Substitutions in a minibinder against the Actinomycetota manganese transport regulator

The starting design was an 88-residue helical minibinder that sat with its second, third and fourth helices against a largely helical surface of the manganese transport regulator from Actinomycetota.

Target sequence: MRPSGRPRKIVNPATAPSASVSPVPICKAHLTDSRVGWPCGTAGPFRRRVPRDDGSPTLASRVAEMLGVSRASAGEMLKRLEADGLIERGEHKEALLTAAGRVRAEKVVRKHRIIERLLTDFMGYTAAEAHVYADELGDTFTDDMVERIEARLGNPERCPHGWPVDPAVEQAENDELAPLSDVAAGTRATIVRLAEHDGDLLHWFYDQGLVPGRELVVRDAQPAAGQMTVALNGAEQAIGEKAAAGLFVRPA

Starting design: MDKEEVREFLEELDNDELANLIYFAFQKKAAENPRYDPEDPAYIEFVDDILEDIKESNEDDIEGFREFLLNVLSIFGYTLEEIKEVFE

Computed backbone of the complex, before any changes:
């Protein structure tokens, strides 16, 4: 008789995907951008930030820049996603999520956003730190663990950076928001979401108090100078055009 | 922290020792949260549920268990010295 309580050897993790989203971070970053205006045939106020009709970089170049990898690596990752049936190419060579790709992306994004909450709400990390660490930890947690964590957190509606946990809420909300860079002078607005793809910029947002829920008023927009001035926390503050494009606001 | 030194140490541990280390990592780190209430049943259940899920998940994947723990310890900022003290 074998000792009781010894683990069985029946379930073999070698038949399961690796803990990271293979092939890797590109899937998470790519799928996240697709949900907020990547040019995958999705209409919305954010699609102009990933242009392809005016001589913009190729999809592989865009992905390479976003992930900090070589163009060759990004191209190979995109080919793997296509071979795995997670993306397909449209008539204009844009990447489109397949139905299977969308299901995978929703799971990856949801897991990431819940783990970010764990890190900020229970573990004391800053919201900026949580984005990086959630990418490192995301595939380590099982789906069942993530569901339990979500319940323990009180079923949060948003990640620390303002992105909804529920993909249907995110999609419906996209038409209500605009990048701050598109907001006219004199407008009062509330920050709802922060762009997450540039970790240095994300840290800077938090250092400046540019966080979800914060109200501001656009005082002046100077497109020729590539910046704008907002009133925030009782003071005026200059925001460069790149940073303003990464602040998604609801205008009053 | 030197991730390779920690990985080598974790390779010396059996499943029960790894589970004890995971409990230590979560409980100690969460206690640094200023909103932590050690008598909050939801917090206690969260830690216990995570630990139980991790123990059950590793029955057939000891290497995955070590990688999970390595990532957690790294993110939470533990030193190898602190990790070794768990077993003293």

All structures here were computed models of the binder with its target, and all binding outcomes were predictions drawn from them, not measurements.

Binder F26, K29 and A30 in helix 2 gathered around target M123, and the loop residue N33 hydrogen-bonded to the target backbone at D121 and F122. In helix 3, Y43 and F46 rested on target F122, while D49 formed salt bridges with target R148 and R152. Helix 4 laid F68 against target T140 and F141, I75 against target Y133, E136 and L137, and F76 against target M123 and Y125. Each mutant was made from, and compared with, the best design up to that point, called the working design.

1. N71F, in helix 4, was predicted to come out behind the starting design. Binder N71 had only grazed target T140, and with phenylalanine there the binder could not be placed reliably. A large aromatic ring may have been a poor match for a position beside a small polar target residue. The substitution was dropped.

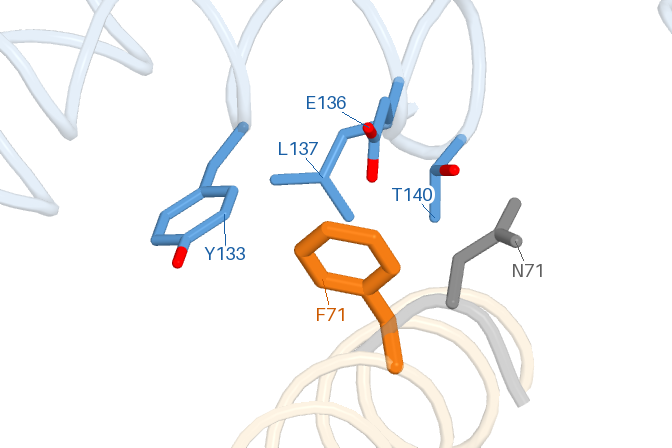
N71F near target Y133, E136, L137 and T140, with the old side chain in gray, the new one in orange and target residues in blue. The close-ups each come from a single predicted structure, whose polar contacts are dashed; the text follows the consensus of the predictions, so the two can differ.

2. According to the prediction, the N71L mutant bound the target worse than the starting design. Leucine is closer in size to asparagine, yet the light touch on target T140 again gave way to an uncertain binding mode. Together with N71F, this suggested that a purely hydrophobic side chain did not suit the position. The starting design was kept.

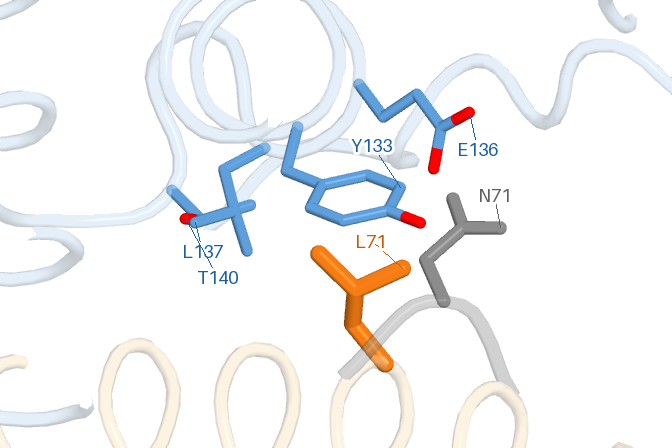
N71L with target Y133, E136, L137 and T140.

3. Once D49E and N71K were made, the binder was expected to grip the target more tightly than the starting design. In helix 3, D49 had paired with target R148 and R152, whereas the longer E49 lay along R152 and kept that salt bridge. K71 settled against target T140, plausibly because lysine offers a hydrocarbon stem for packing while its charged tip can stay in water. The binder shifted, gaining hydrogen bonds from N33 to the backbone of target G124 and from S57 to target D144. Neither substitution was tried alone, so the credit could not be divided. Both were carried forward in the new working design.

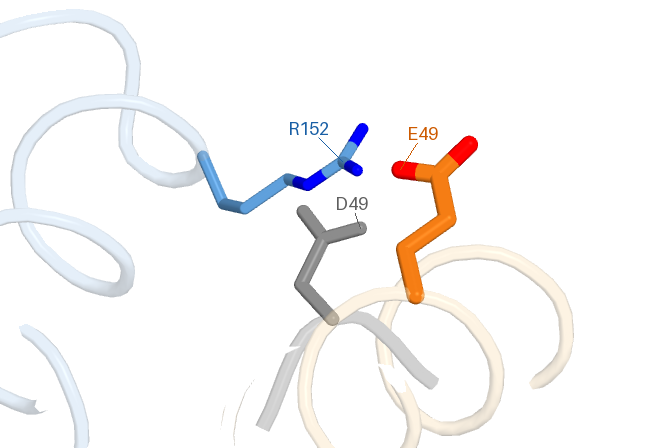
D49E beside target R152, with the old binder superimposed on the new pose.

4. V72L, in helix 4, was predicted to render the binder less potent at binding than the working design. V72 had brushed target L137 and T140, and L72 brushed only L137. The binder moved, and target Y133 lost its hydrogen bond and packing with binder K29, along with its contact with binder F76. The longer side chain may have nudged the helix out of place. Valine was retained.

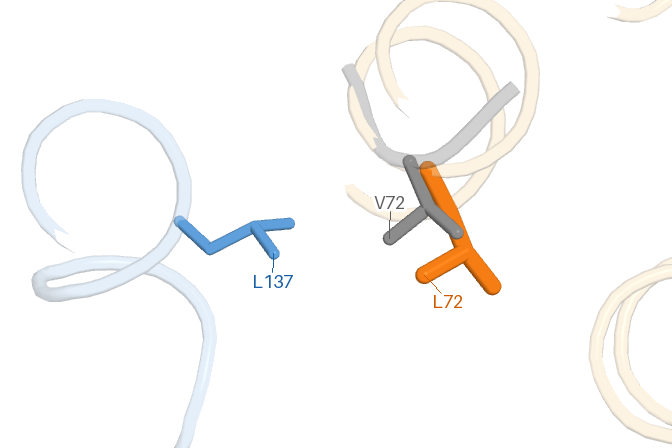
V72L beside target L137, with the old binder superimposed on the new pose.

5. Following F26N and F76Y, predicted binding was reduced relative to the working design. In helix 2, F26 had rested on target M123, while N26 instead hydrogen-bonded to the backbone of target F122. In helix 4, F76 had pressed against target Y133 and L137, while Y76 only skimmed target Y125. The binder adopted a different pose. Adding polarity to a hydrophobic contact surface was a likely cause, though neither substitution could be blamed alone. Both were discarded.

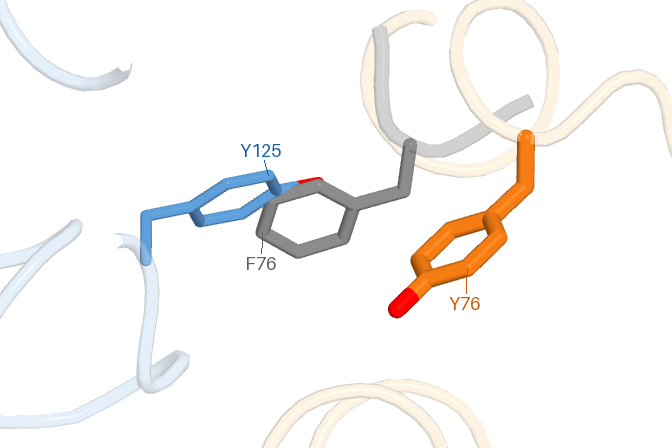
F76Y beside target Y125, with the old binder superimposed on the new pose.

6. Given R35S, in the loop after helix 2, computed binding dropped below that of the working design. R35 had formed a salt bridge with target E129, and the short, neutral serine made no lasting target contact. As the binder shifted, K29 let go of target Y133 and N33 lost its hydrogen bond to target G124. The charge pair probably helped to anchor this end of the interface, and arginine stayed.

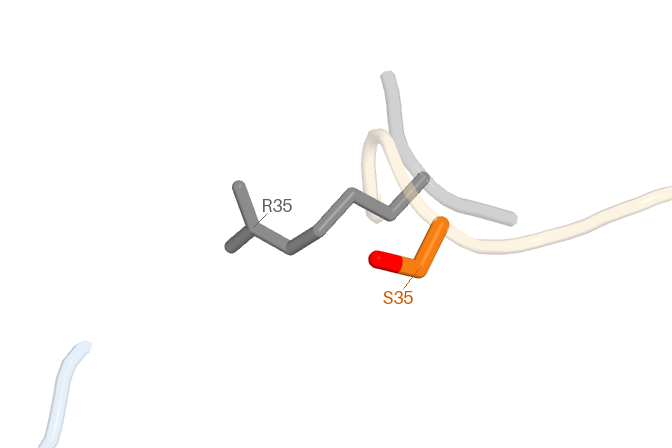
R35S, with the old binder superimposed on the new pose and no target residue near enough to draw.

7. F46E, in helix 3, was predicted to come out about level with the working design. F46 had nestled among target L118, F122, R152 and L153, of which E46 kept only F122. In the shifted complex, binder F26 gained target L119 and F141 and binder K29 reached target E129, while K29 left target Y133 and binder A30 left target M123. The new contacts may have offset the loss of the ring. With no clear gain, F46 was retained.

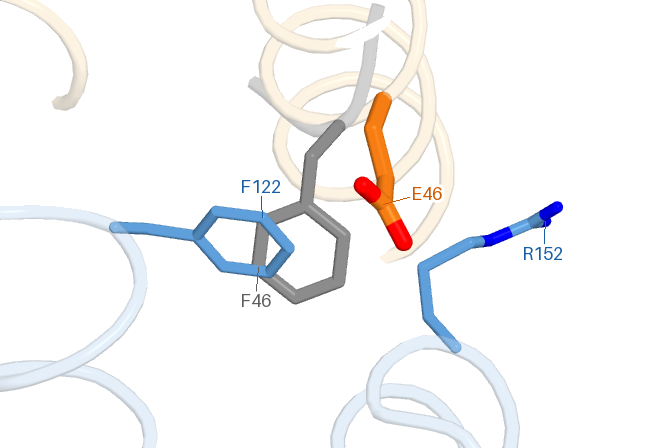
F46E with target F122 and R152, the old binder superimposed on the new pose.

8. According to the prediction, the mutant carrying K29T and I50A bound far worse than the working design. K29 in helix 2 had stretched across target M123, Y125 and Y133, hydrogen-bonding to the last, and I50 in helix 3 had leaned on target I149 and R152. No dependable placement emerged for the mutant. Shortening both side chains presumably removed support from separate parts of the interface, but their shares were unknown. Neither was kept.

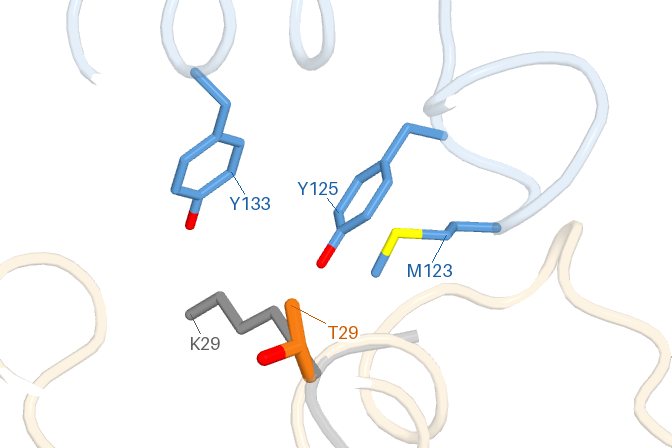
K29T with target M123, Y125 and Y133, the mutant overlaid on the earlier design's pose.

9. Once I50Q was made, the binder was expected to hold the target far more loosely than the working design did. Isoleucine had supplied a branched hydrophobic surface to target I149 and R152, and with glutamine the model settled on no convincing arrangement. A polar amide is costly to bury without hydrogen-bond partners, which may explain the result. This also made I50A a plausible contributor in the previous mutant. I50 stayed.

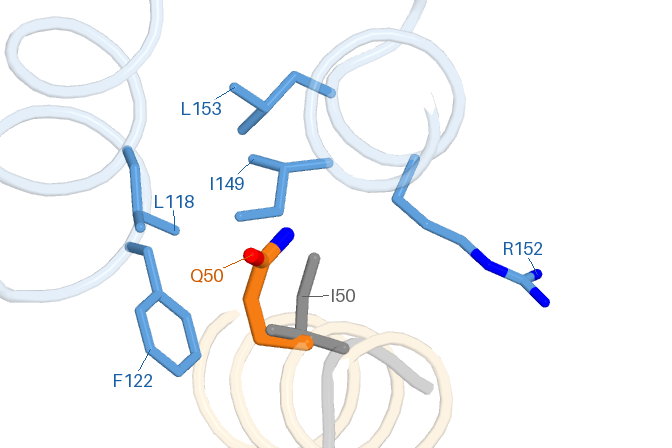
I50Q with target L118, F122, I149, R152 and L153, the mutant overlaid on the earlier design's pose.

10. Y43F with F76L was predicted to leave the binder far less potent at binding than the working design. Y43 in helix 3 had contacted target F122, and F76 had contacted target Y133 and L137. The mutant's position on the target was uncertain. Although both substitutions preserved hydrophobic character, one removed a hydroxyl and the other an aromatic ring, and either loss could have mattered. The pair was rejected.

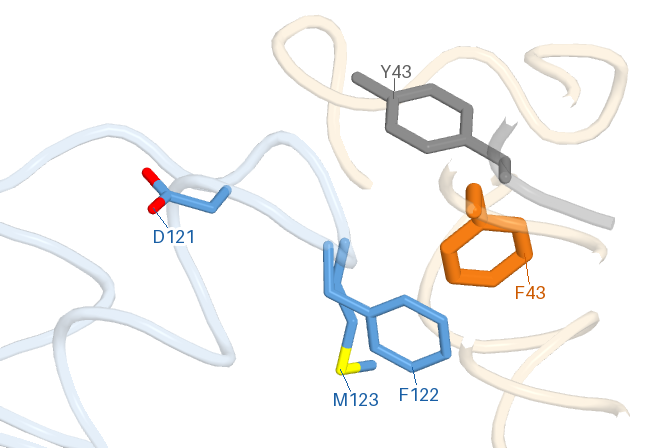
Y43F with target D121, F122 and M123, the mutant overlaid on the earlier design's pose.

11. Following N33D, in the loop after helix 2, predicted binding was greatly enhanced over the working design. N33 had sat against target G124 and hydrogen-bonded to its backbone, whereas D33 scarcely reached it, so the local contacts did not explain the gain. The binder shifted, however. Its K29 exchanged target Y133 for contact with target G124 and a salt bridge with target E129, its F76 reached target L119, and its I50 left target I149. Aspartate cannot donate a side-chain hydrogen bond as asparagine does, and releasing the loop may have allowed a better overall fit. This mutant became the working design.

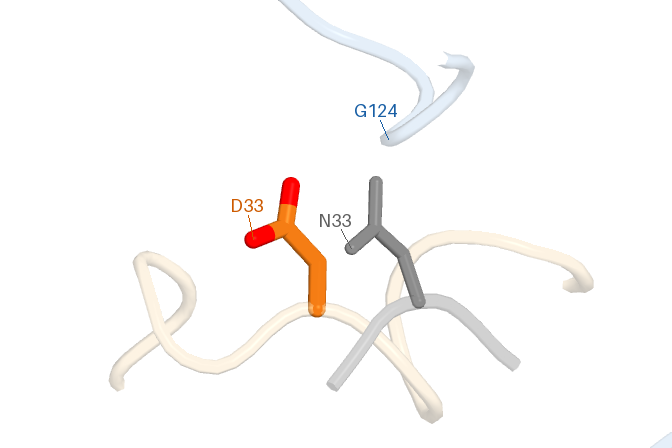
N33D beside target G124, with the old binder superimposed on the new pose.

12. Given E5K, in helix 1, computed binding fell far below that of the new working design. E5 had made no persistent contact with the target, yet the mutant could not be placed with confidence. The contacts offered no explanation, though the charge reversal might have disturbed the binder's own fold. E5 was kept.

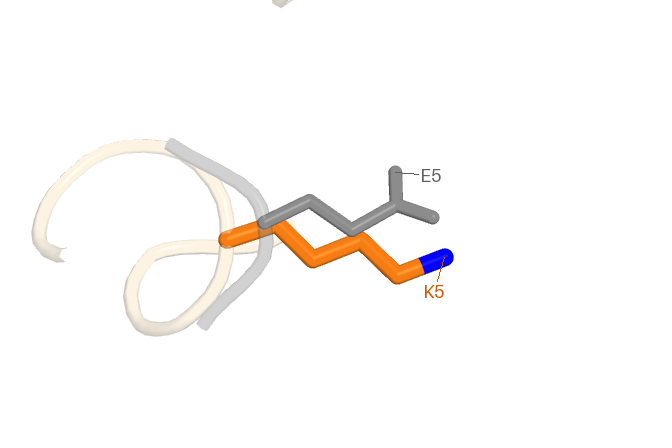
E5K, with the mutant overlaid on the earlier design's pose and no target residue near enough to draw.

13. V72L, now made alongside D33, was predicted to come out far behind the working design. V72 had still touched target L137 and T140 only lightly, and this time leucine left the binding mode unresolved. Its poor showing in both backgrounds suggested that there was little room at this position, despite the sparse target contact. Valine again stayed.

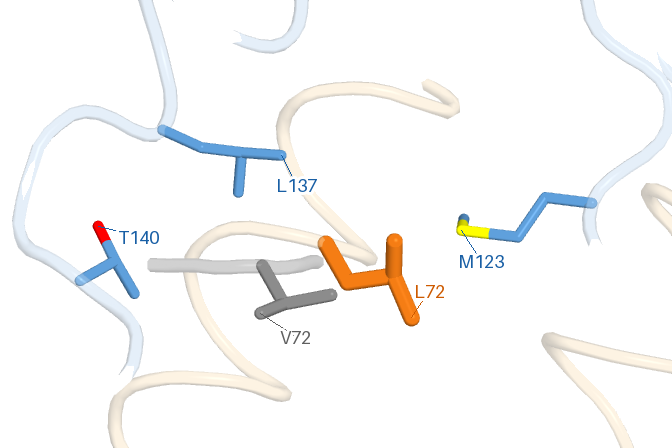
V72L with target M123, L137 and T140, the mutant overlaid on the earlier design's pose.

14. According to the prediction, the Y43L mutant bound far worse than the working design. Y43 had made just a glancing contact with target F122, and the mutant yielded no trustworthy complex. So small a contact hardly accounted for so large a loss. The tyrosine may instead have braced helix 3 within the binder, and it was retained.

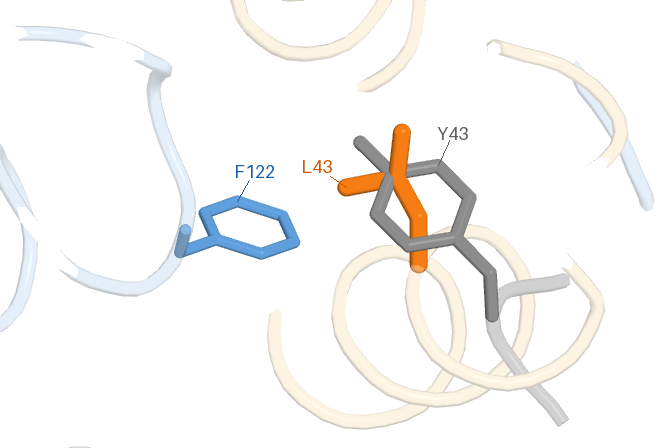
Y43L beside target F122, with the mutant overlaid on the earlier design's pose.

15. Once F46Q was made, the binder was expected to grip more loosely than the working design. F46 had covered target F122, R152 and L153, while Q46 kept only F122 in a shifted pose. F46E had given up similar packing without a predicted penalty, but in an earlier background and with gains elsewhere. Here the lost packing apparently went uncompensated, and F46 stayed.

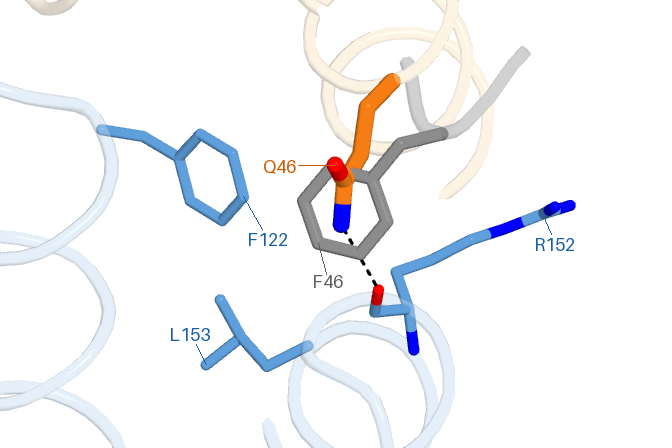
F46Q with target F122, R152 and L153.

16. Following D33N and Y43L, predicted binding was sharply reduced relative to the working design. N33 lay against target M123 and G124, where D33 had only grazed G124, and L43 met target F122 more fully than Y43 had. As the binder shifted, though, K29 moved from target G124 to M123 and lost its salt bridge with target E129, and F76 lost target L119. These losses undid gains that had accompanied N33D, and Y43L had already fared badly alone, so both substitutions probably contributed. Neither was kept.

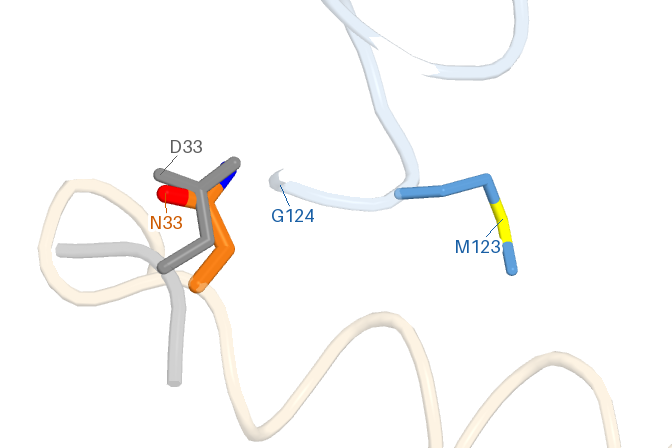
D33N with target M123 and G124, the old binder superimposed on the new pose.

The best design overall was mutant 11, carrying N33D, D49E and N71K. It had a confidently modelled interface and was predicted to bind far better than the starting design.

Final design: MDKEEVREFLEELDNDELANLIYFAFQKKAAEDPRYDPEDPAYIEFVDEILEDIKESNEDDIEGFREFLLKVLSIFGYTLEEIKEVFE

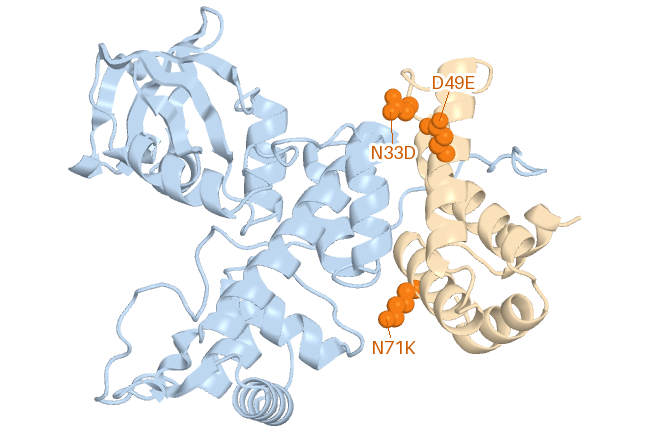
The whole final complex, with the target in pale blue, the binder in pale orange and the side chains that differ from the start as orange spheres.

For this target, the predictions favored a hydrophobic center bordered by matched charges. Binder F26, F46 and I50 surrounded target F122, while F68, I75 and F76 covered a neighboring surface that included target L119, M123, Y133, L137 and F141. Phenylalanine was favored at binder position 46 in the final background, as was isoleucine at 50 when tested. The case for F26, F76 and the long K29 came only from paired substitutions. At the borders, acidic binder E49, D53 and E56 met target R148 or R152, basic binder K29 met target E129, and binder S57 hydrogen-bonded to target D144.

Elsewhere on the binder, the predictions favored aspartate at 33, arginine at 35 and, in combination with E49, lysine at 71. They argued against purely hydrophobic residues at 71, added bulk at 72 and most polar replacements in the hydrophobic center. They also favored keeping Y43 and E5, even though these made little or no contact with the target.